# Editing a nanobody against a bacterial KfrA domain protein

The nanobody in this study covers a mostly helical surface of a bacterial KfrA N-terminal DNA-binding domain-containing protein. The surface combines basic and acidic side chains with nonpolar leucines and valines.

Target sequence: MSAVSLCKGYARRLVDAEVRKTGRPVKDCIGAVARRLREPHGSILALLYREPKDVRSRLAAVLAEEVERTVRAEIAGLENELLAVRHGVVRRDAREMAEIEAGIQGLKARLRPSAQRGGAA

Starting nanobody sequence: DVQLVESGGGLVQPGGSLRLSCAASGRTFSKYIMGWFRQAPGKEREFVVAIDERGNTIDAVSLEGRFTISRDNAKNTVYLQINSLRPEDTAVYYCASKRALVFIFIDEPSSYNYWGQGTLVTVSS

Backbone model:
């Protein structure tokens, strides 16, 4: 997967999360994401709608870091939901529990790429 | 058990409009994100639009706002309004749902828990 294609996916995920958080139109959320990453609005826009030839290394790094942080926060939220059910704070039926568990597993799988880890020790 | 059933597909002229419906049964989906996907022959299933439990919508930016989603929680039904239809919009359209607590990856089919069987939209020139 090219760096441009990977960063397009990251930008999409961050914009989608911003829409959910704020309820604002997609174009406003693109601007908000760009401001949060301290990147030009046009850089995010280009990733979503165009096929730029390359991606600046800072933009690629901040996108990847922010996506990982967002995914870890969502996992933590789902794990807290499981704890609340275990402790009797909330009630969930078996189907709802399976949905939450599948969500956790799917998110964790996205944090563990199959790339080999080369270690120097 | 949980079922999603799409309806409203058919043959339409370019430039026309169409409204698809997705009725849910077996579970109230007021707490779910509801989405529409489509799959043209020989292509992968692609994200069209989604609506969350609060009514916020997220669309595929490449579709230029021609696709509008709405929900009626009292009828447990989700709608897709398709305007300015083009031949490239020809596809099987799928309704899908996912739990609202699992928001990330809303545009990925693998993140959705339940799927309808699809309704065919054909746009002929």
């Amino acid at each position: 997967m090219s760096a441009v294609s990977l960063c397009k996916g990251y930008a999409r995920r961050l914009v989608d999360a911003e829409v959910r958080k704020t309820g604002r139109p997609v174009k406003d959320c693109i601007g908000a994401v760009a401001r949060r990453l301290r990147e030009p609005h046009g850089s995010i826009l280009a990733l979503l709608y165009r096929e730029p030839k390359d991606v600046r290394s800072r933009l690629a790094a901040v996108l990847a870091e922010e996506v990982e942080r967002t995914v870890r926060a969502e996992i933590a939220g789902l794990e807290n939901e499981l704890l609340a059910v275990r402790h009797g704070v909330v009630r969930r039926d078996a189907r709802e529990m399976a949905e939450i568990e599948a969500g956790i597993q799917g998110l964790k799988a996205r944090l563990r790429p199959s790339a080999q880890r080369g270690g120097a020790a | 058990d949980v079922q999603l059933v799409e309806s409203g597909g058919g043959l339409v002229q370019p430039g026309g409009s169409l409204r698809l419906s997705c009725a849910a049964s077996g579970r109230t989906f007021s707490k779910y994100i509801m989405g529409w996907f489509r799959q043209a022959p020989g292509k992968e299933r692609e994200f069209v639009v989604a609506i969350d439990e609060r009514g916020n919508t997220i669309d595929a930016v490449s579709l230029e706002g021609r696709f509008t989603i709405s929900r009626d929680n009292a009828k447990n039904t989700v709608y897709l309004q398709i305007n300015s239809l083009r031949p490239e919009d020809t596809a099987v359209y799928y309704c899908a749902s996912k739990r609202a607590l699992v928001f990330i990856f809303i545009d990925e089919p693998s993140s959705y828990n339940y799927w309808g069987q699809g309704t065919l939209v054909t746009v002929s020139s």

All structures and binding effects described here are computed, and none has been measured. Residues are numbered sequentially along each chain, without an antibody numbering scheme.

Of the nanobody's three binding loops, CDR3 makes the most extensive contact, reaching target residues from Arg13 to Arg110. CDR1 lies near target Arg92 to Glu99, and CDR2 near target Asp16 to Gly23. Each variant is made from, and compared with, the best design so far.

## p.Arg27Asn

Binder Arg27, in CDR1, forms salt bridges with target Asp93 and Glu99 and rests against the similarly charged Arg95. With asparagine in its place, predicted affinity is essentially unchanged, and the starting design is kept.

Asn27 makes no lasting contact, while a backbone hydrogen bond appears between binder Asp59 and target Arg12. The lost salt bridges may be worth little, partly offset by repulsion from Arg95.

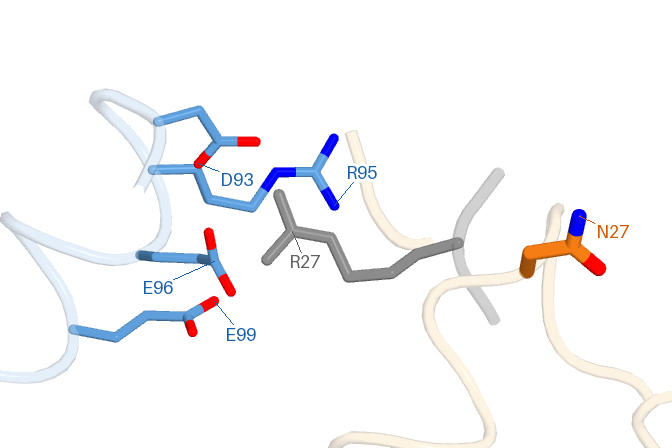
The p.Arg27Asn edit near target Asp93, Arg95, Glu96 and Glu99, with the old side chain in gray, the new one in orange and target residues in blue. Each close-up shows one of several predicted models, with close polar atoms joined by dashes; the discussion ignores those that don't recur across predictions.

## p.Lys31Arg + p.Ile58Leu

Binder Lys31, in CDR1, sits near the positive charge of target Arg92, and binder Ile58, in CDR2, lies against target Asp16 and Val19. Together, these edits are predicted to boost binding, and both are carried forward.

Arg31 has no persistent target contact, and Leu58 touches the same residues as isoleucine did. Relief of repulsion from Arg92 could help, but this variant cannot assign the gain to either edit.

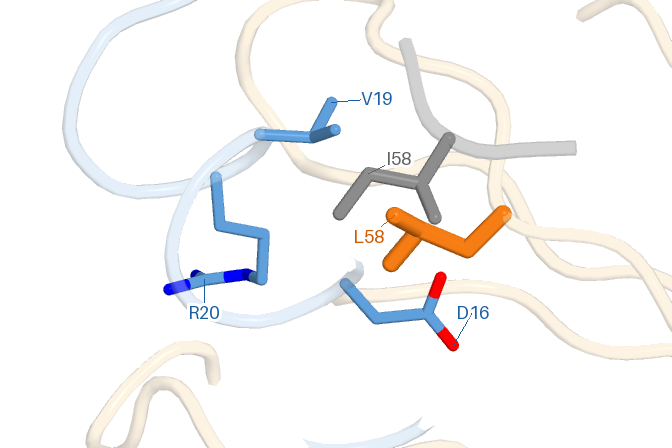
The p.Ile58Leu edit with target Asp16, Val19 and Arg20.

## p.Asp107Ile

In the best design so far, CDR3 residue Asp107 rests against target Arg12 and forms salt bridges with Arg12 and Arg13. Predicted affinity falls sharply when it becomes isoleucine, so aspartate stays.

The variant cannot be placed reliably on the target. A hydrocarbon side chain offers these arginines no countercharge, which probably explains the loss.

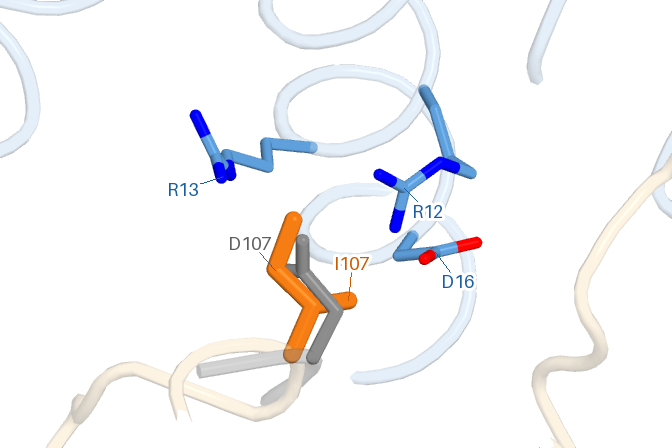
The p.Asp107Ile variant laid onto the earlier design's pose, with target Arg12, Arg13 and Asp16.

## p.Asp52Asn

Binder Asp52, in CDR2, forms a salt bridge with target Arg20. Changing it to asparagine is predicted to diminish binding greatly, and the edit is discarded.

No dependable model of the complex emerges. Asparagine has nearly the shape of aspartate but is neutral, so the result suggests that the negative charge matters here.

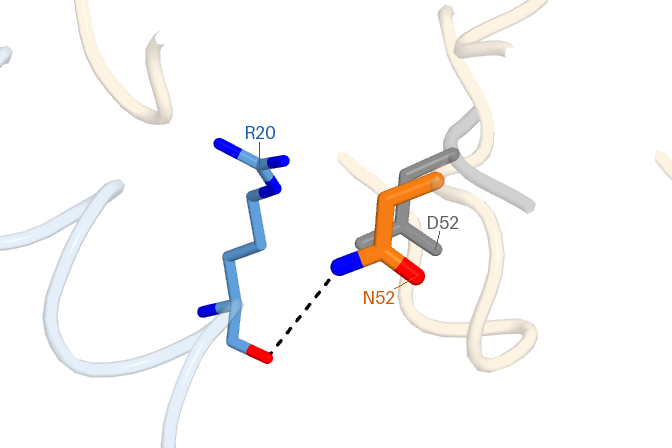
The p.Asp52Asn edit beside target Arg20.

## p.Phe103Arg

Binder Phe103, in CDR3, nestles against target Ala17, Arg20 and Glu74 and shares a backbone hydrogen bond with Glu74. With arginine here, predicted affinity decreases steeply, and phenylalanine is retained.

Arg103 preserves the hydrogen bond but loses the packing. Elsewhere, binder Arg31 gains a salt bridge to target Glu96, while binder Arg27 loses its bridge to target Asp93. The ring probably fills a space that a flexible, charged chain fills poorly, especially beside another arginine.

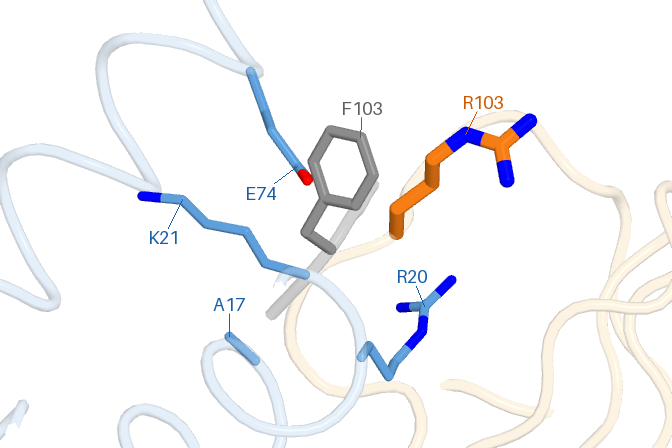
The p.Phe103Arg edit among target Ala17, Arg20, Lys21 and Glu74.

## p.Phe105Pro

Binder Phe105, also in CDR3, sits among target Arg13, Val71, Leu107 and Arg110. Proline is predicted to diminish binding severely and is not adopted.

Of those partners, Pro105 touches only Arg110, and the nanobody shifts. Binder Arg99 now reaches target Leu78, and binder Leu101 reaches Glu74 and Gly103, while binder Arg27 and Leu58 lose contact with target Arg95 and Asp16, respectively. Proline is probably too small for the site and may also distort the loop.

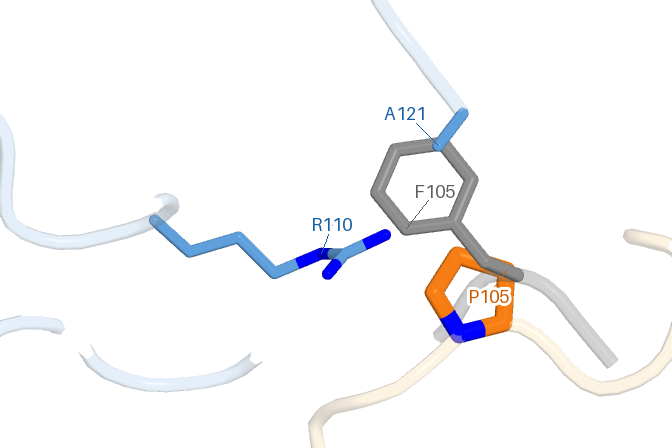
The p.Phe105Pro edit, with the old binder laid onto the new pose and target Arg110 and Ala121 drawn.

## p.Asp52Gln

This edit replaces binder Asp52, the salt-bridge partner of target Arg20, with glutamine. Predicted affinity drops substantially, so Asp52 remains.

The position of the nanobody becomes uncertain. Amides of two different lengths give the same result, which supports the inference that Arg20 needs a charged partner here.

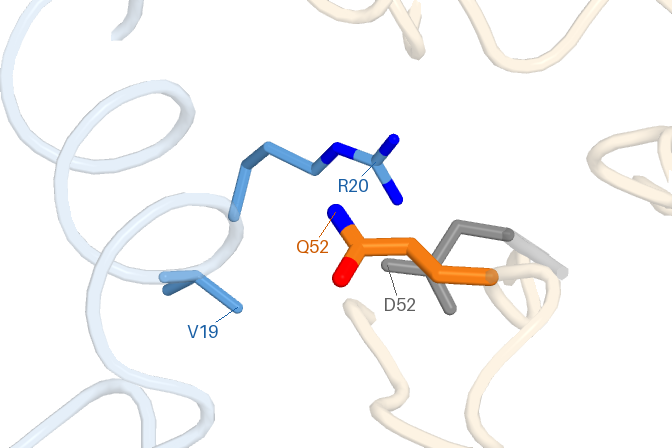
The p.Asp52Gln edit with target Val19 and Arg20.

## p.Phe105Ile

Here isoleucine replaces the ring of binder Phe105, which contacts target Arg13, Val71, Leu107 and Arg110. The result is a large decrease in predicted affinity, and the edit is set aside.

The calculation yields no trustworthy binding arrangement. Taken with the proline variant, this suggests that being nonpolar is not enough. A broad aromatic ring can span the valine and leucine while also lying against the arginines.

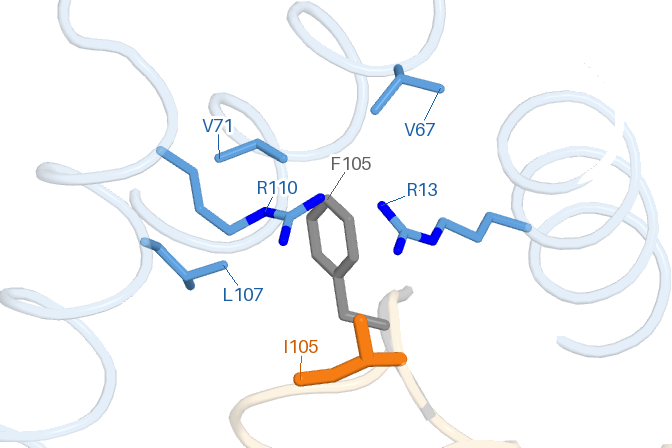
The p.Phe105Ile edit among target Arg13, Val67, Val71, Leu107 and Arg110.

## p.Ile33Gln

Binder Ile33, in CDR1, has no consistent contact with the target. With glutamine at this position, predicted affinity falls steeply, and isoleucine is kept.

The complex can no longer be modelled with confidence, and direct contacts do not explain why. Ile33 may support the neighboring binding loops from within the nanobody.

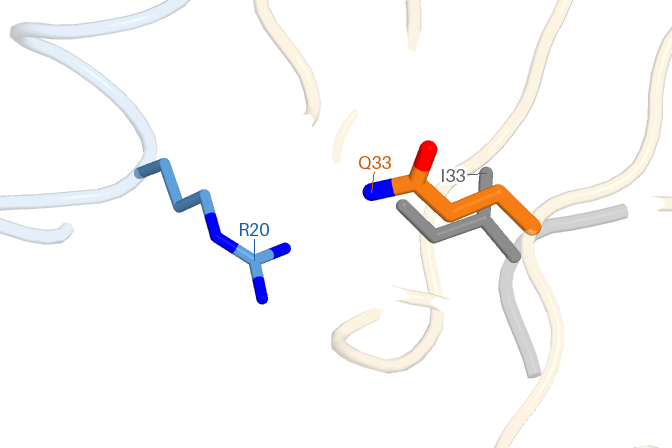
The p.Ile33Gln edit, shown with target Arg20.

## p.Ile104Leu

Binder Ile104, in CDR3, touches target Arg13, Thr70, Val71 and Glu74 and shares a backbone hydrogen bond with Glu74. Predicted affinity rises with leucine, and this variant becomes the best design so far.

Leu104 exchanges contact with Arg13 for contact with target Leu107 and preserves the rest. Binder Arg31 gains a salt bridge to target Glu96, and binder Arg99 and Leu101 settle against target Glu96 and Glu81, respectively. Leucine branches farther from the backbone than isoleucine, which may fit this nonpolar patch better.

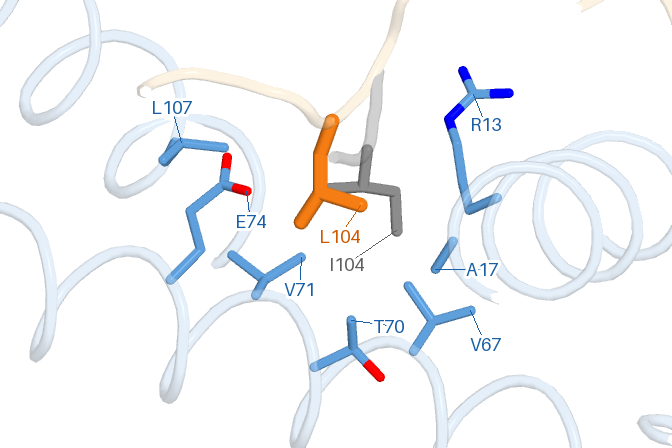
The p.Ile104Leu edit among target Arg13, Ala17, Val67, Thr70, Val71, Glu74 and Leu107.

## p.Leu58Ile

Binder Leu58 now touches only target Val19, and this edit restores the original isoleucine. The reversal is predicted to boost binding and is carried forward.

Ile58 lies against target Asp16 instead, an exchange that does not clearly explain the gain. The result hints that p.Lys31Arg supplied the benefit of the earlier pair, although position 104 has changed in the meantime.

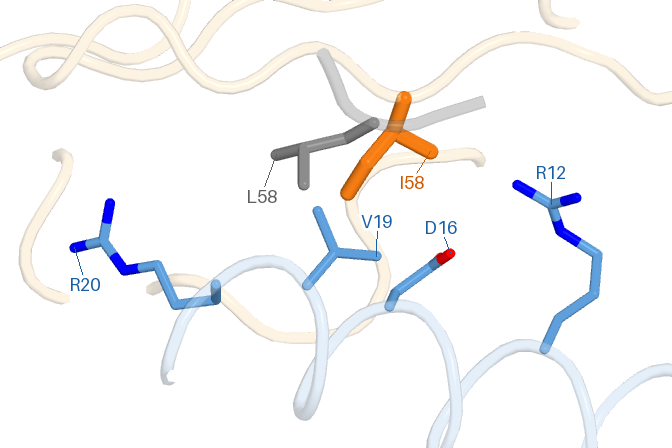
The p.Leu58Ile edit with target Arg12, Asp16, Val19 and Arg20.

## p.Arg27Trp

Binder Arg27 at this stage forms a salt bridge with target Asp93 and lies against Arg95. Tryptophan leaves predicted affinity about level, so arginine stays.

Trp27 only grazes Arg95, which binder Val2 now contacts. Since both a small amide and a large ring are tolerated, position 27 probably contributes little overall.

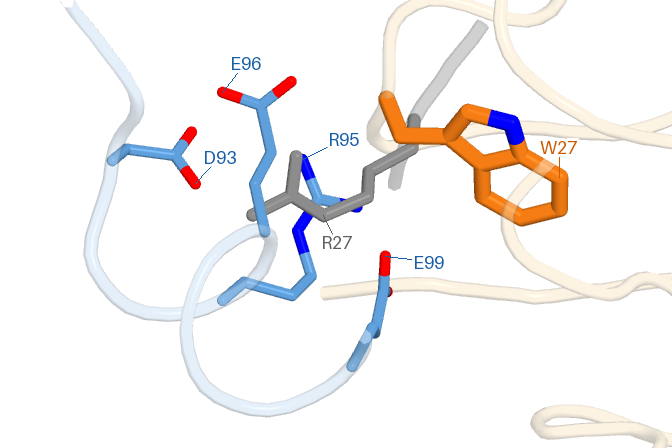
The p.Arg27Trp edit near target Asp93, Arg95, Glu96 and Glu99.

## p.Tyr32Lys

Binder Tyr32, in CDR1, rests on target Glu99 and forms a hydrogen bond with it. Substituting lysine has little effect on predicted affinity, and the edit is not kept.

Lys32 forms a salt bridge with the same glutamate. Binder Arg99 gains contact with target Ile100, and binder Arg27 leaves target Arg95. One way of engaging Glu99 seems to replace another of similar value.

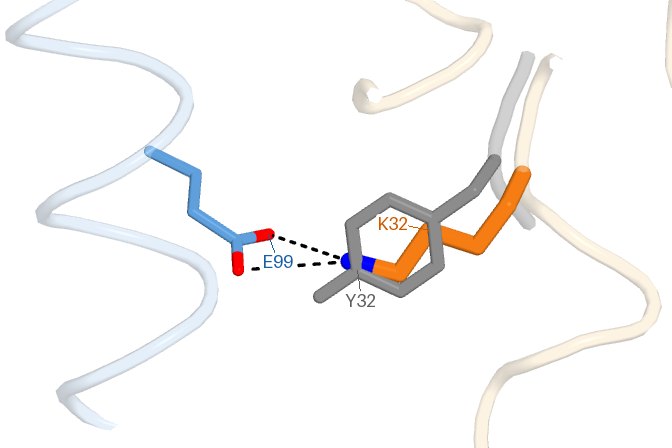
The p.Tyr32Lys edit beside target Glu99.

## p.Ser110Pro

Binder Ser110, in CDR3, forms a hydrogen bond with target Arg110. With proline, predicted affinity holds roughly steady, and serine remains.

Pro110 merely brushes the arginine. The hydrogen bond is probably dispensable, perhaps because water can replace it.

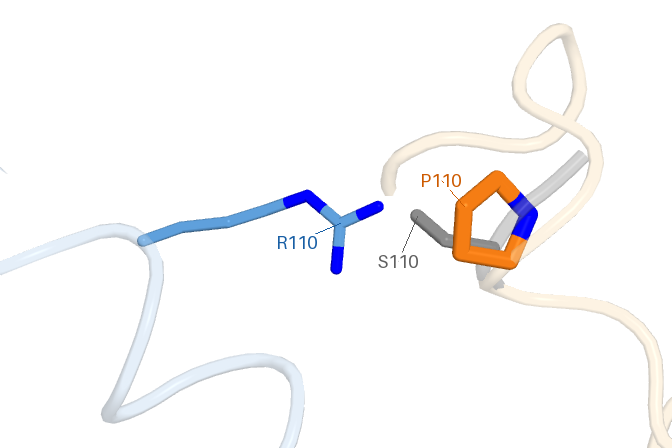
The p.Ser110Pro edit beside target Arg110.

## p.Leu104Lys

Binder Leu104 contacts target Thr70, Val71, Glu74 and Leu107, with a backbone hydrogen bond to Glu74. Lysine is predicted to diminish binding greatly, so leucine is retained.

No reliable pose is found. Although Glu74 might seem to invite a positive charge, the site accepts isoleucine and leucine, and burying a charge beside Val71 and Leu107 is probably too costly.

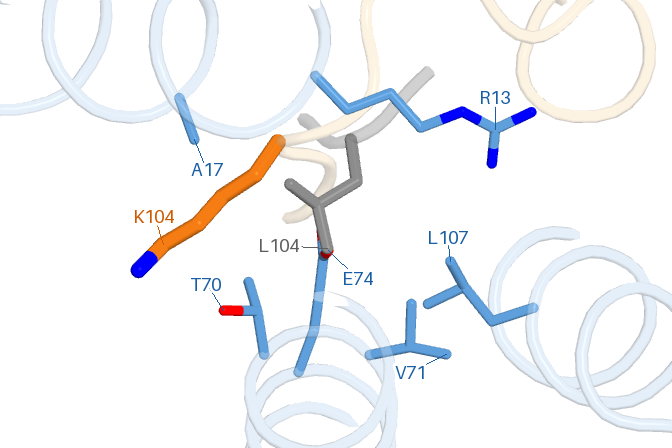
The p.Leu104Lys edit among target Arg13, Ala17, Thr70, Val71, Glu74 and Leu107.

## The resulting design

The best design overall carries p.Lys31Arg + p.Ile104Leu. Its predicted affinity is far higher than that of the starting nanobody, and its interface is modelled with confidence.

Final nanobody sequence: DVQLVESGGGLVQPGGSLRLSCAASGRTFSRYIMGWFRQAPGKEREFVVAIDERGNTIDAVSLEGRFTISRDNAKNTVYLQINSLRPEDTAVYYCASKRALVFLFIDEPSSYNYWGQGTLVTVSS

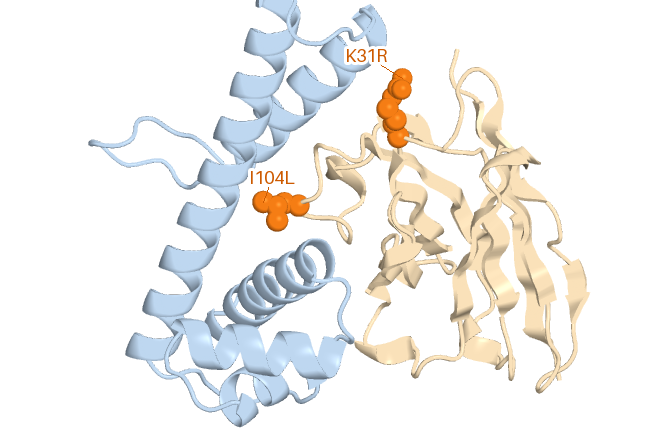
The whole final complex, with the target in pale blue, the binder in pale orange and side chains that differ from the start as orange spheres.

## What this target wants from a binder

The predictions favor a nonpolar CDR3 core: phenylalanine at binder position 103 against target Arg20, leucine at 104 against target Val71 and Leu107, and phenylalanine at 105 between those residues and target Arg13 and Arg110. Around this core they favor negative charges, with binder Asp52 facing target Arg20 and binder Asp107 facing target Arg12 and Arg13.

They also favor isoleucine at binder positions 33 and 58 and, less certainly, arginine at 31 near target Glu96. Binder positions 27, 32 and 110 tolerate the replacements tried. The changes to avoid, by these predictions, are a positive charge at 103 or 104, a smaller nonaromatic residue at 105, a polar replacement such as glutamine at 33, and loss of the charge at 52 or 107.